Researcher: The target is a response regulatory domain-containing protein from Bacteroidota: MSIVQIIRVALIDDHDLLRGELCKCLESFGFQTIFEAENGKVALAKMEKCDTMPDVCILDVNMPVMNGIETAKFIKEKYPMIKILGFSINDDESDVLRMLQSGIDGYILKGADPDELKAALHVLYNGGRYFSPGVKEMAEQYFRDVH

The starting nanobody, numbered sequentially rather than by an antibody scheme, is: DVQLVESGGGLVQAGGSLRLSCAASGFTVSSSNLYWGRQAPGKGREWVSGIYAGTGKTAYASSVKGRFTISRDNAKNTLYLQMNNLKPEDTALYYCVKAKGFLPPENFDNEEYAYWGQGTQVTVSS

Modelled complex:
């Protein structure tokens, strides 16, 4: 199969310069950024105006105004087909579990190699789940316990 | 084998200038987000400036904005910090930092997600 699917992403992160760097990195990998937002409130407002919805939201956990946990819950309730990739500096168990409970499809660490991010986006787009090695065991336990 | 070797520090009078260099090996300076940090005697580590790999954009702590300029020379694989109008409060050990992934400035001193040089001393006399 030679048909190439362009994965559409949204970037929801409160650090303006790093969010811009992430956008350029994603473009170099062949992803399309539909919108950027500095917090969950701005993200949700932009989603209401979108002609084309993202396939995956890359979502920071700690943001002012509306954090990643609140944002994930709202996106999953209103736009259940959109995949959510948590994107955080640390693997703190409380943050990871609350994001999982909010319905995220993956969680990667900001310190991870950018190729890990590329791989995670493809996995999520194709209906899978992806977790950085430091988060993976917690996530696997979570999904075992949910049923 | 990531290595970062700072140089160019020294003793300078207030109002003077210095240019710090950070020779990088084991990676290309254009492929990573790079920071300068500093640690004054008896104080914690302070982020000073950053340059971002893809966009090439730069950022500065408020205490140095307008006086310091970060830059890189891709051909020499070297990061620079031009420090003008130096003040006694700029006295510190200055570090070159390679951020892994998208490590933000507020976490620049997280040793799990960054590579650090040994530092070069800058002393500003009044």
């Amino acid at each position: 199969m030679s048909i190439v699917q362009i994965i559409r992403v949204a970037l929801i992160d409160d650090h303006d310069l790093l969010r811009g760097e992430l956008c350029k990195c994603l473009e170099s990998f062949g992803f399309q950024t539909i919108f950027e937002a500095e917090n969950g409130k701005v993200a949700l407002a932009k989603m209401e105006k979108c002609d084309t919805m993202p396939d995956v939201c890359i979502l920071d956990v700690n943001m002012p105004v509306m954090n990643g946990i609140e944002t994930a819950k709202f996106i999953k309730e209103k736009y259940p087909m959109i995949k959510i990739l948590g994107f955080s500096i640390n693997d703190d168990e409380s943050d990871v579990l609350r994001m999982l409970q909010s319905g995220i499809d993956g969680y990667i660490l900001k310190g991870a190699d950018p190729d890990e991010l590329k791989a995670a986006l493809h996995v999520l787009y194709n209906g899978g789940r992806y977790f950085s090695p430091g988060v993976k065991e917690m996530a696997e336990q979570y999904f075992r316990d949910v049923h | 084998d990531v290595q970062l070797v700072e140089s160019g520090g020294g003793l300078v009078q207030a109002g003077g200038s210095l240019r710090l260099s950070c020779a990088a090996s084991g990676f290309t300076v254009s492929s990573s987000n790079l920071y300068w940090g500093r640690q004054a005697p008896g104080k914690g580590r302070e982020w000073v400036s950053g340059i971002y790999a893809g966009t090439g954009k730069t950022a500065y702590a408020s205490s140095v904005k307008g006086r310091f300029t970060i830059s890189r020379d891709n051909a020499k694989n070297t990061l620079y910090l031009q420090m003008n109008n130096l003040k006694p409060e700029d006295t510190a050990l200055y570090y070159c930092v390679k951020a892994k992934g998208f490590l933000p400035p507020e976490n620049f001193d997280n040793e799990e997600y960054a590579y650090w040089g040994q530092g070069t001393q800058v002393t500003v006399s009044s």

Modeller: Every structure and binding outcome here is a computed prediction, not a measurement.

Researcher: The first trial makes F102→Y/P104→R in the nanobody's CDR3. What happens?

Modeller: Predicted affinity falls sharply. In the starting design, our baseline, F102 nestles among target E21, L22, C25, F87 and P114, and its backbone hydrogen-bonds to that of target K110. Binder P104 rests on target L18 and I89. The variant has no reliable pose. A hydroxyl and a charge may suit these largely hydrophobic surroundings poorly, but their effects can't be separated.

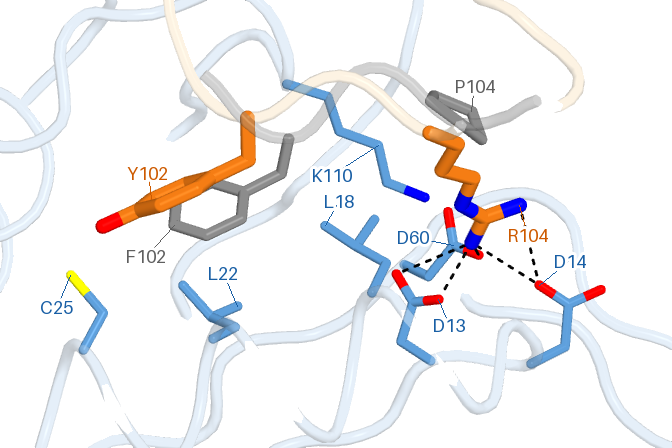
F102→Y/P104→R near target L18, L22, C25 and K110, with old side chains gray, new ones orange and target residues blue. Throughout, dashed lines are the polar contacts of just the one model drawn; the description keeps to bonds found in a majority of the models.

Researcher: What about F102→Y paired with a CDR2 mutation, as Y52→F/F102→Y?

Modeller: That variant is predicted to bind far more weakly. Binder Y52 lies against L17, L18 and E21 on a target helix. Both rings survive, with one hydroxyl removed and another added, yet the placement becomes uncertain. Either mutation could be responsible.

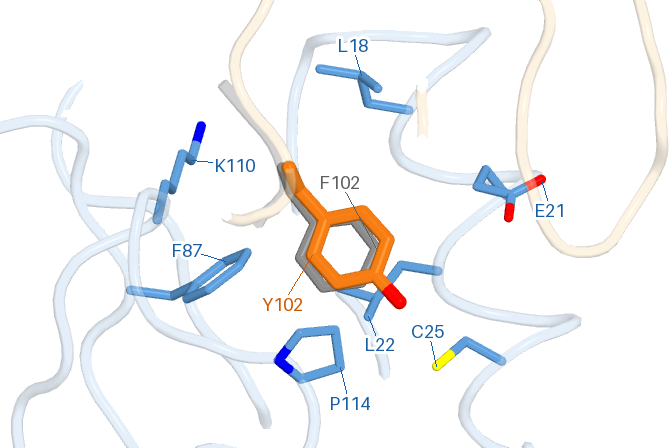
F102→Y with target L18, E21, L22, C25, F87, K110 and P114.

Researcher: And Y52→H/F102→M at the same two positions?

Modeller: The pair is computed to be strongly unfavorable, and no dependable pose emerges. Histidine offers the target helix a smaller, more polar ring. Methionine stays hydrophobic but lacks phenylalanine's flat, rigid face, so shape may matter at one or both sites.

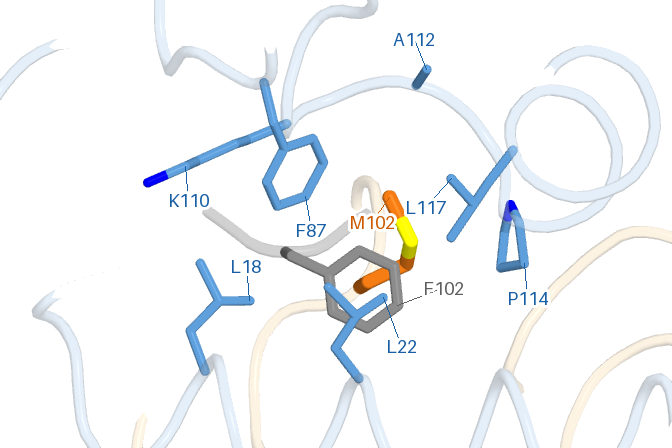
F102→M with target L18, L22, F87, K110, A112, P114 and L117.

Researcher: How does F102→Y/P105→L fare?

Modeller: Again, predicted affinity falls a long way. Binder P105 touches target H15 in the baseline, and leucine removes a backbone constraint from CDR3. The variant's own contacts are uncertain. F102→Y is common to three large losses, which makes it suspect, though it has a partner each time.

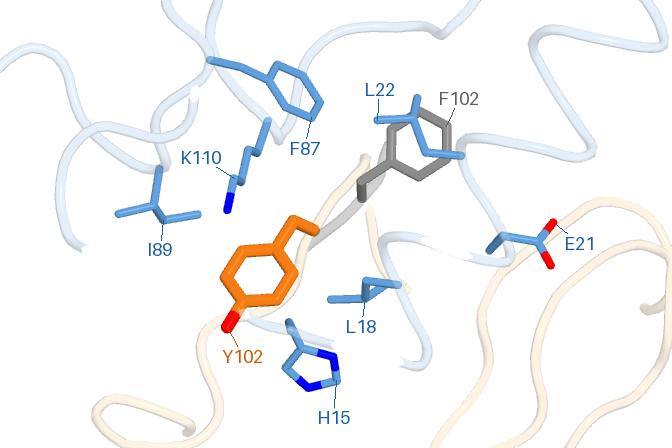
F102→Y overlaid on the baseline pose, near target L18, E21, L22 and F87.

Researcher: What does G101→D do on its own?

Modeller: It is predicted to bind much more weakly, with no trustworthy pose. Binder G101, in CDR3, only grazes target K110, G111, A112 and P114. I infer that a carboxylate is hard to accommodate so close to that target loop, even with a lysine nearby.

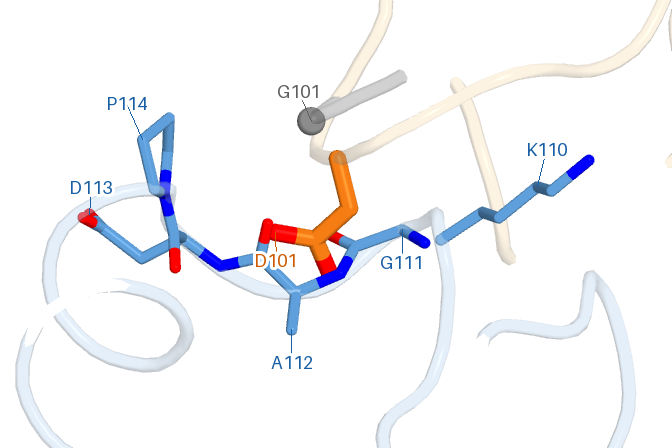
G101→D overlaid on the baseline pose, beside target K110, G111, A112, D113 and P114.

Researcher: Next is Y52→I/L103→G, with one mutation in CDR2 and one in CDR3.

Modeller: Predicted affinity falls steeply. The binder gives up the ring that covers target L17 and L18, along with the leucine side chain that leans on target I89. Lost hydrophobic surface or a looser CDR3 could explain it, but the new pose is too uncertain to tell.

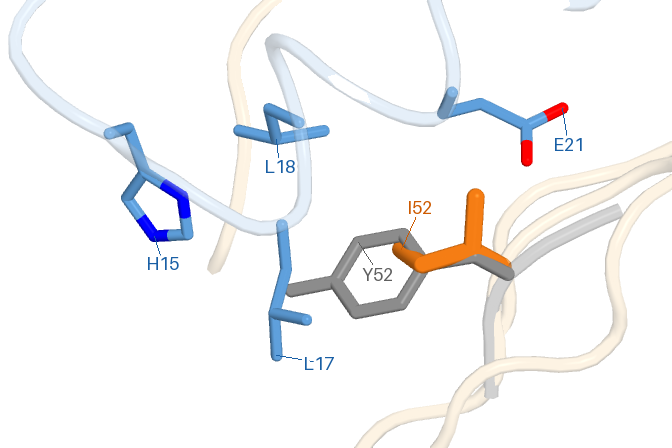
Y52→I overlaid on the baseline pose, with target H15, L17, L18 and E21.

Researcher: And P104→L alone?

Modeller: This is computed to be highly unfavorable, leaving no convincing pose. Leucine is hydrophobic, like target L18 and I89, which the proline touches, so hydrophobicity isn't enough. Proline's compact ring probably fits there while holding CDR3 in shape, which would also be consistent with the earlier arginine result.

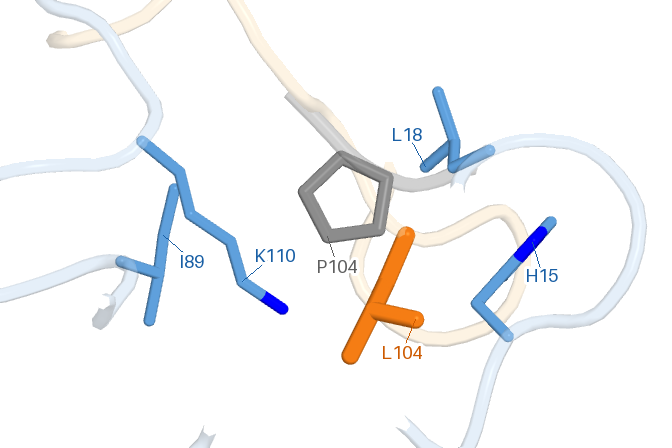
P104→L overlaid on the baseline pose, with target H15, L18, I89 and K110.

Researcher: What comes of replacing two binder glycines, G54→F/G101→A?

Modeller: Predicted affinity is essentially unchanged, so the baseline stays. In CDR2, G54 makes backbone hydrogen bonds to target E21 and K24. F54 keeps the first and lays its ring against target E21, K24 and C25. Binder A101 meets target G111, and binder Y113 gains a hydrogen bond to the target's I89 backbone. However, binder K57 loses target L17, and binder F102 loses target P114. The gains and losses may cancel.

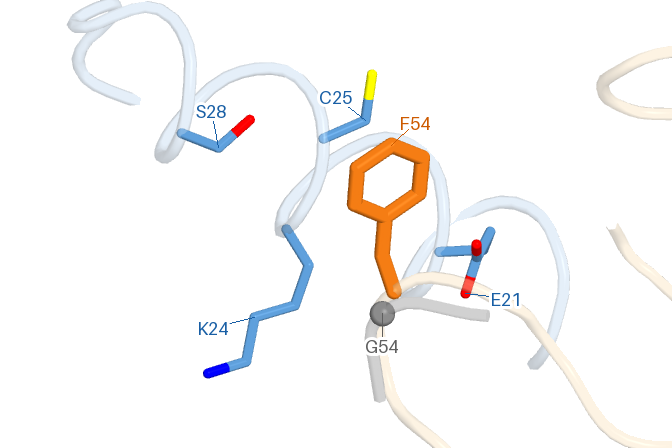
G54→F with target E21, K24, C25 and S28.

Researcher: How about Y35→L/Y52→M?

Modeller: The design is predicted to bind more weakly. Binder Y35, in CDR1, just brushes target L18, while Y52 covers more of that helix. Two aromatic rings become aliphatic chains, which may support the helix less well, although no pose is firm enough to show it.

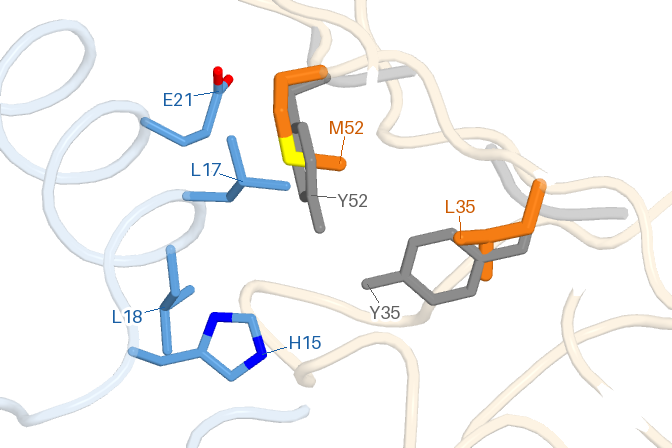
Y35→L/Y52→M with target H15, L17, L18 and E21.

Researcher: What is the outcome for G54→M/Y113→H?

Modeller: Predicted affinity rises, and this becomes the baseline. Binder M54 retains the backbone hydrogen bond to target E21, loses the one to K24, and settles against E21, K24 and C25. Binder A53 adds a backbone hydrogen bond to target E21. In CDR3, H113 has no persistent contact, whereas the tyrosine touched target G111. Covering more helix plausibly helps, but F54 reaches the same residues without a net gain, so neither mutation can take sole credit.

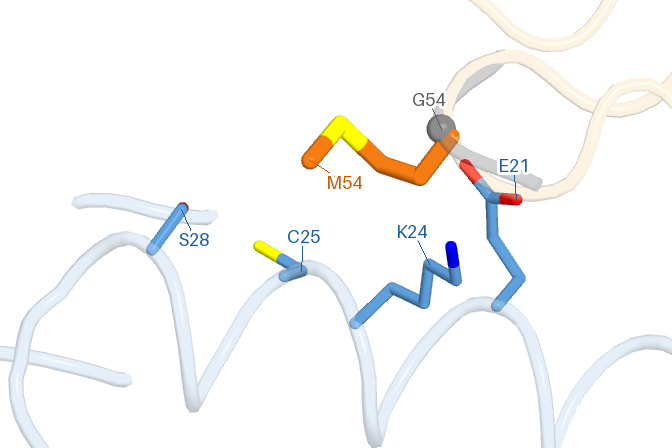
G54→M with target E21, K24, C25 and S28.

Researcher: On that baseline, what do the CDR2 mutations A53→V/T55→H do?

Modeller: They are computed to be unfavorable. Binder V53 trades its backbone hydrogen bond for nonpolar contact with target E21 and K24. Binder T55 hydrogen-bonds to target E21 through both backbone and side chain and touches K24, but H55 makes no lasting contact. Binder M54 also loses target E21, and binder Y52 loses target L18. Binder N33 gains hydrogen bonds to target L17 and E21, apparently too little to offset the disturbed CDR2.

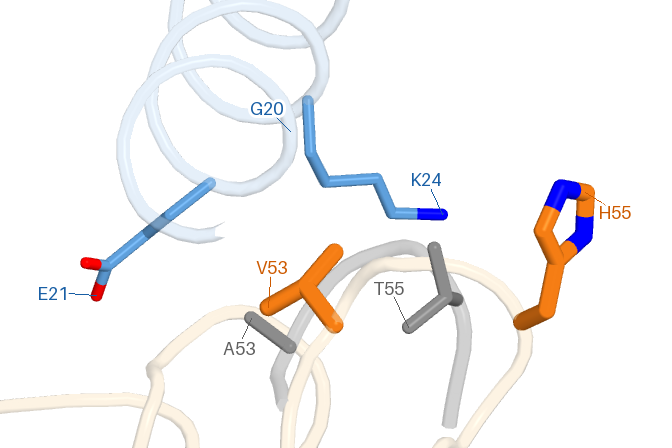
A53→V/T55→H with target G20, E21 and K24, the old binder overlaid on the new pose.

Researcher: Back in CDR3, what about G101→E/E106→Y?

Modeller: Predicted affinity falls heavily, and the pose is unresolved. In the baseline, binder G101 skims target K110, G111 and A112, and binder E106 scarcely reaches target H15. The result echoes G101→D and, given the apparent tolerance of alanine, suggests that 101 should stay small and uncharged. The tyrosine may contribute too.

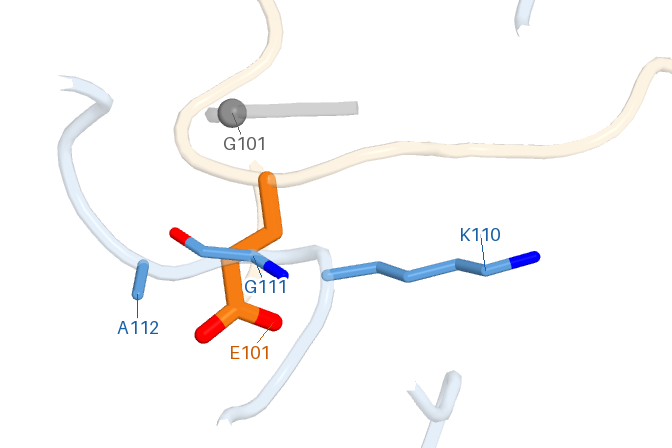
G101→E overlaid on the baseline pose, beside target K110, G111 and A112.

Researcher: Does L103→I make a difference?

Modeller: Yes, it is predicted to bind far more weakly. In this baseline, binder L103 spans target I89, K110 and G111, while I103 holds no consistent contact. The two side chains are isomers, but isoleucine branches closer to the backbone, which probably spoils the fit against those target loops.

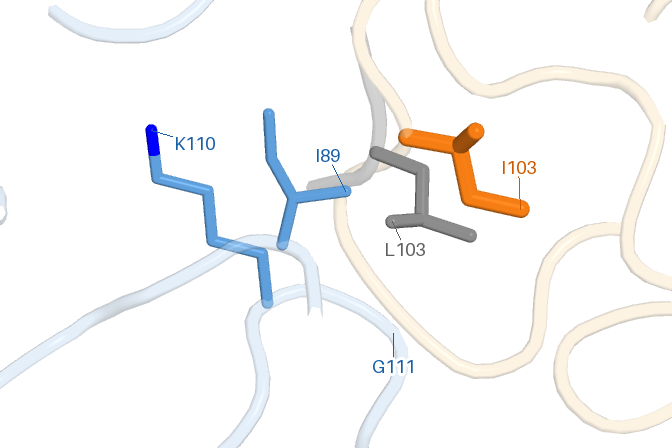
L103→I with target I89, K110 and G111.

Researcher: And Y52→E/K57→Y in CDR2?

Modeller: That combination is computed to be very unfavorable, with no credible pose. Binder Y52 and K57 both rest on target L17, and Y52 also touches L18. Glutamate would put a negative charge beside those leucines and near target E21. That is a plausible cause, though the tyrosine's part is unknown.

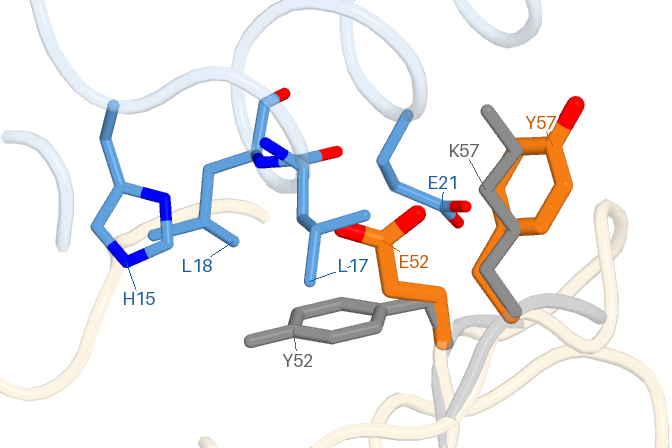
Y52→E/K57→Y overlaid on the baseline pose, with target H15, L17, L18 and E21.

Researcher: What happens with T55→I/N107→V?

Modeller: The variant is predicted to bind more tightly, and both mutations carry forward. Binder I55 gives up threonine's side-chain hydrogen bond to target E21 and its contact with K24. It keeps the backbone bond and fits against target L17, G20 and E21. In CDR3, V107 sits on target I89, which asparagine hardly reached in the previous baseline. Binder Y52 regains contact with target E21, while binder A53 loses its hydrogen bond there. Better hydrophobic contact seems to outweigh the lost bonds, though each mutation's share is unknown.

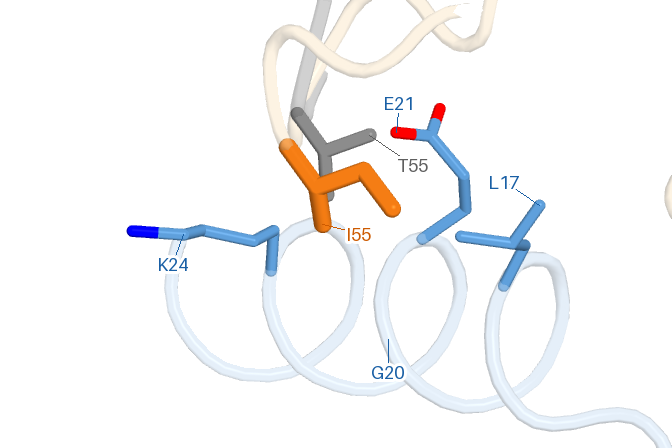
T55→I with target L17, G20, E21 and K24.

Researcher: How does Y52→N fare by itself?

Modeller: Predicted affinity falls drastically, and the binder has no well-defined placement. A short, polar amide presumably can't replace tyrosine's broad contact with target L17, L18 and E21. This isolates position 52, and agrees with the losses in every paired trial that replaces it.

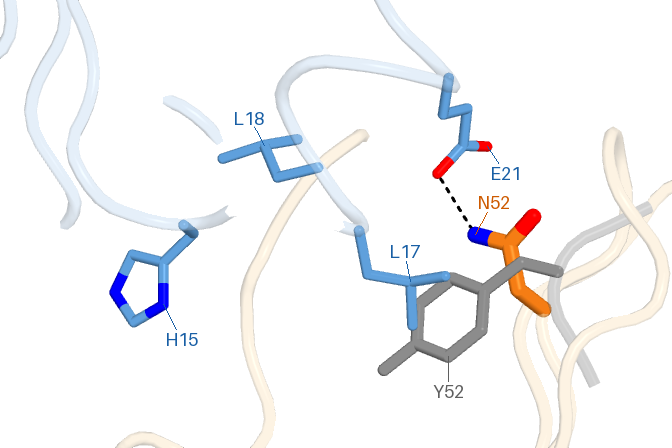
Y52→N with target H15, L17, L18 and E21.

Researcher: And M54→R?

Modeller: Here predicted affinity rises, giving a new baseline. Like methionine, binder R54 lies along target E21, K24 and C25 and hydrogen-bonds to E21 through its backbone. It adds a salt bridge to target E21, and binder A53 recovers its backbone hydrogen bond to that residue. Arginine likely suits the site because its long chain preserves the contact while its tip supplies a complementary charge.

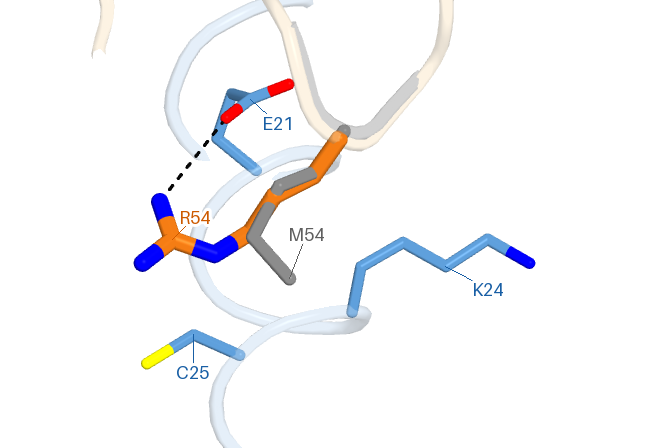
M54→R with target E21, K24 and C25.

Researcher: Which design is best overall?

Modeller: That last one, carrying G54→R/T55→I/N107→V/Y113→H relative to the start. It is predicted to bind far more tightly than the starting nanobody, and its interface is modelled with confidence: DVQLVESGGGLVQAGGSLRLSCAASGFTVSSSNLYWGRQAPGKGREWVSGIYARIGKTAYASSVKGRFTISRDNAKNTLYLQMNNLKPEDTALYYCVKAKGFLPPEVFDNEEHAYWGQGTQVTVSS

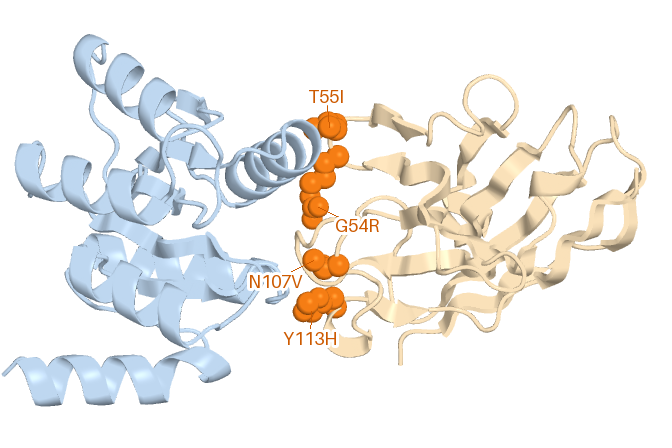
The final complex, with the target pale blue, the binder pale orange and the side chains that differ from the start as orange spheres.

Researcher: So what does this target want from a binder?

Modeller: The predictions favor a CDR2 that covers the target helix from L17 to C25 and engages E21. That means tyrosine at binder position 52, backbone hydrogen bonds from 53, 54 and 55, and a long, positively charged arginine at 54. Isoleucine at 55 and valine at 107 are favored as a pair, meeting target L17 and I89 respectively.

In CDR3, they favor keeping binder F102 among target L22, C25, F87 and P114, with its backbone bonded to target K110, although 102 is never changed alone. They also favor leucine at 103 against target I89, K110 and G111, and proline at 104 against target L18 and I89. Binder H113 comes along with no demonstrated benefit of its own.

They argue against acidic residues at binder position 101, replacing Y52, and combining valine at 53 with histidine at 55. Even conservative swaps in the 102 to 104 stretch come with large predicted losses, so shape appears to matter there as much as hydrophobicity.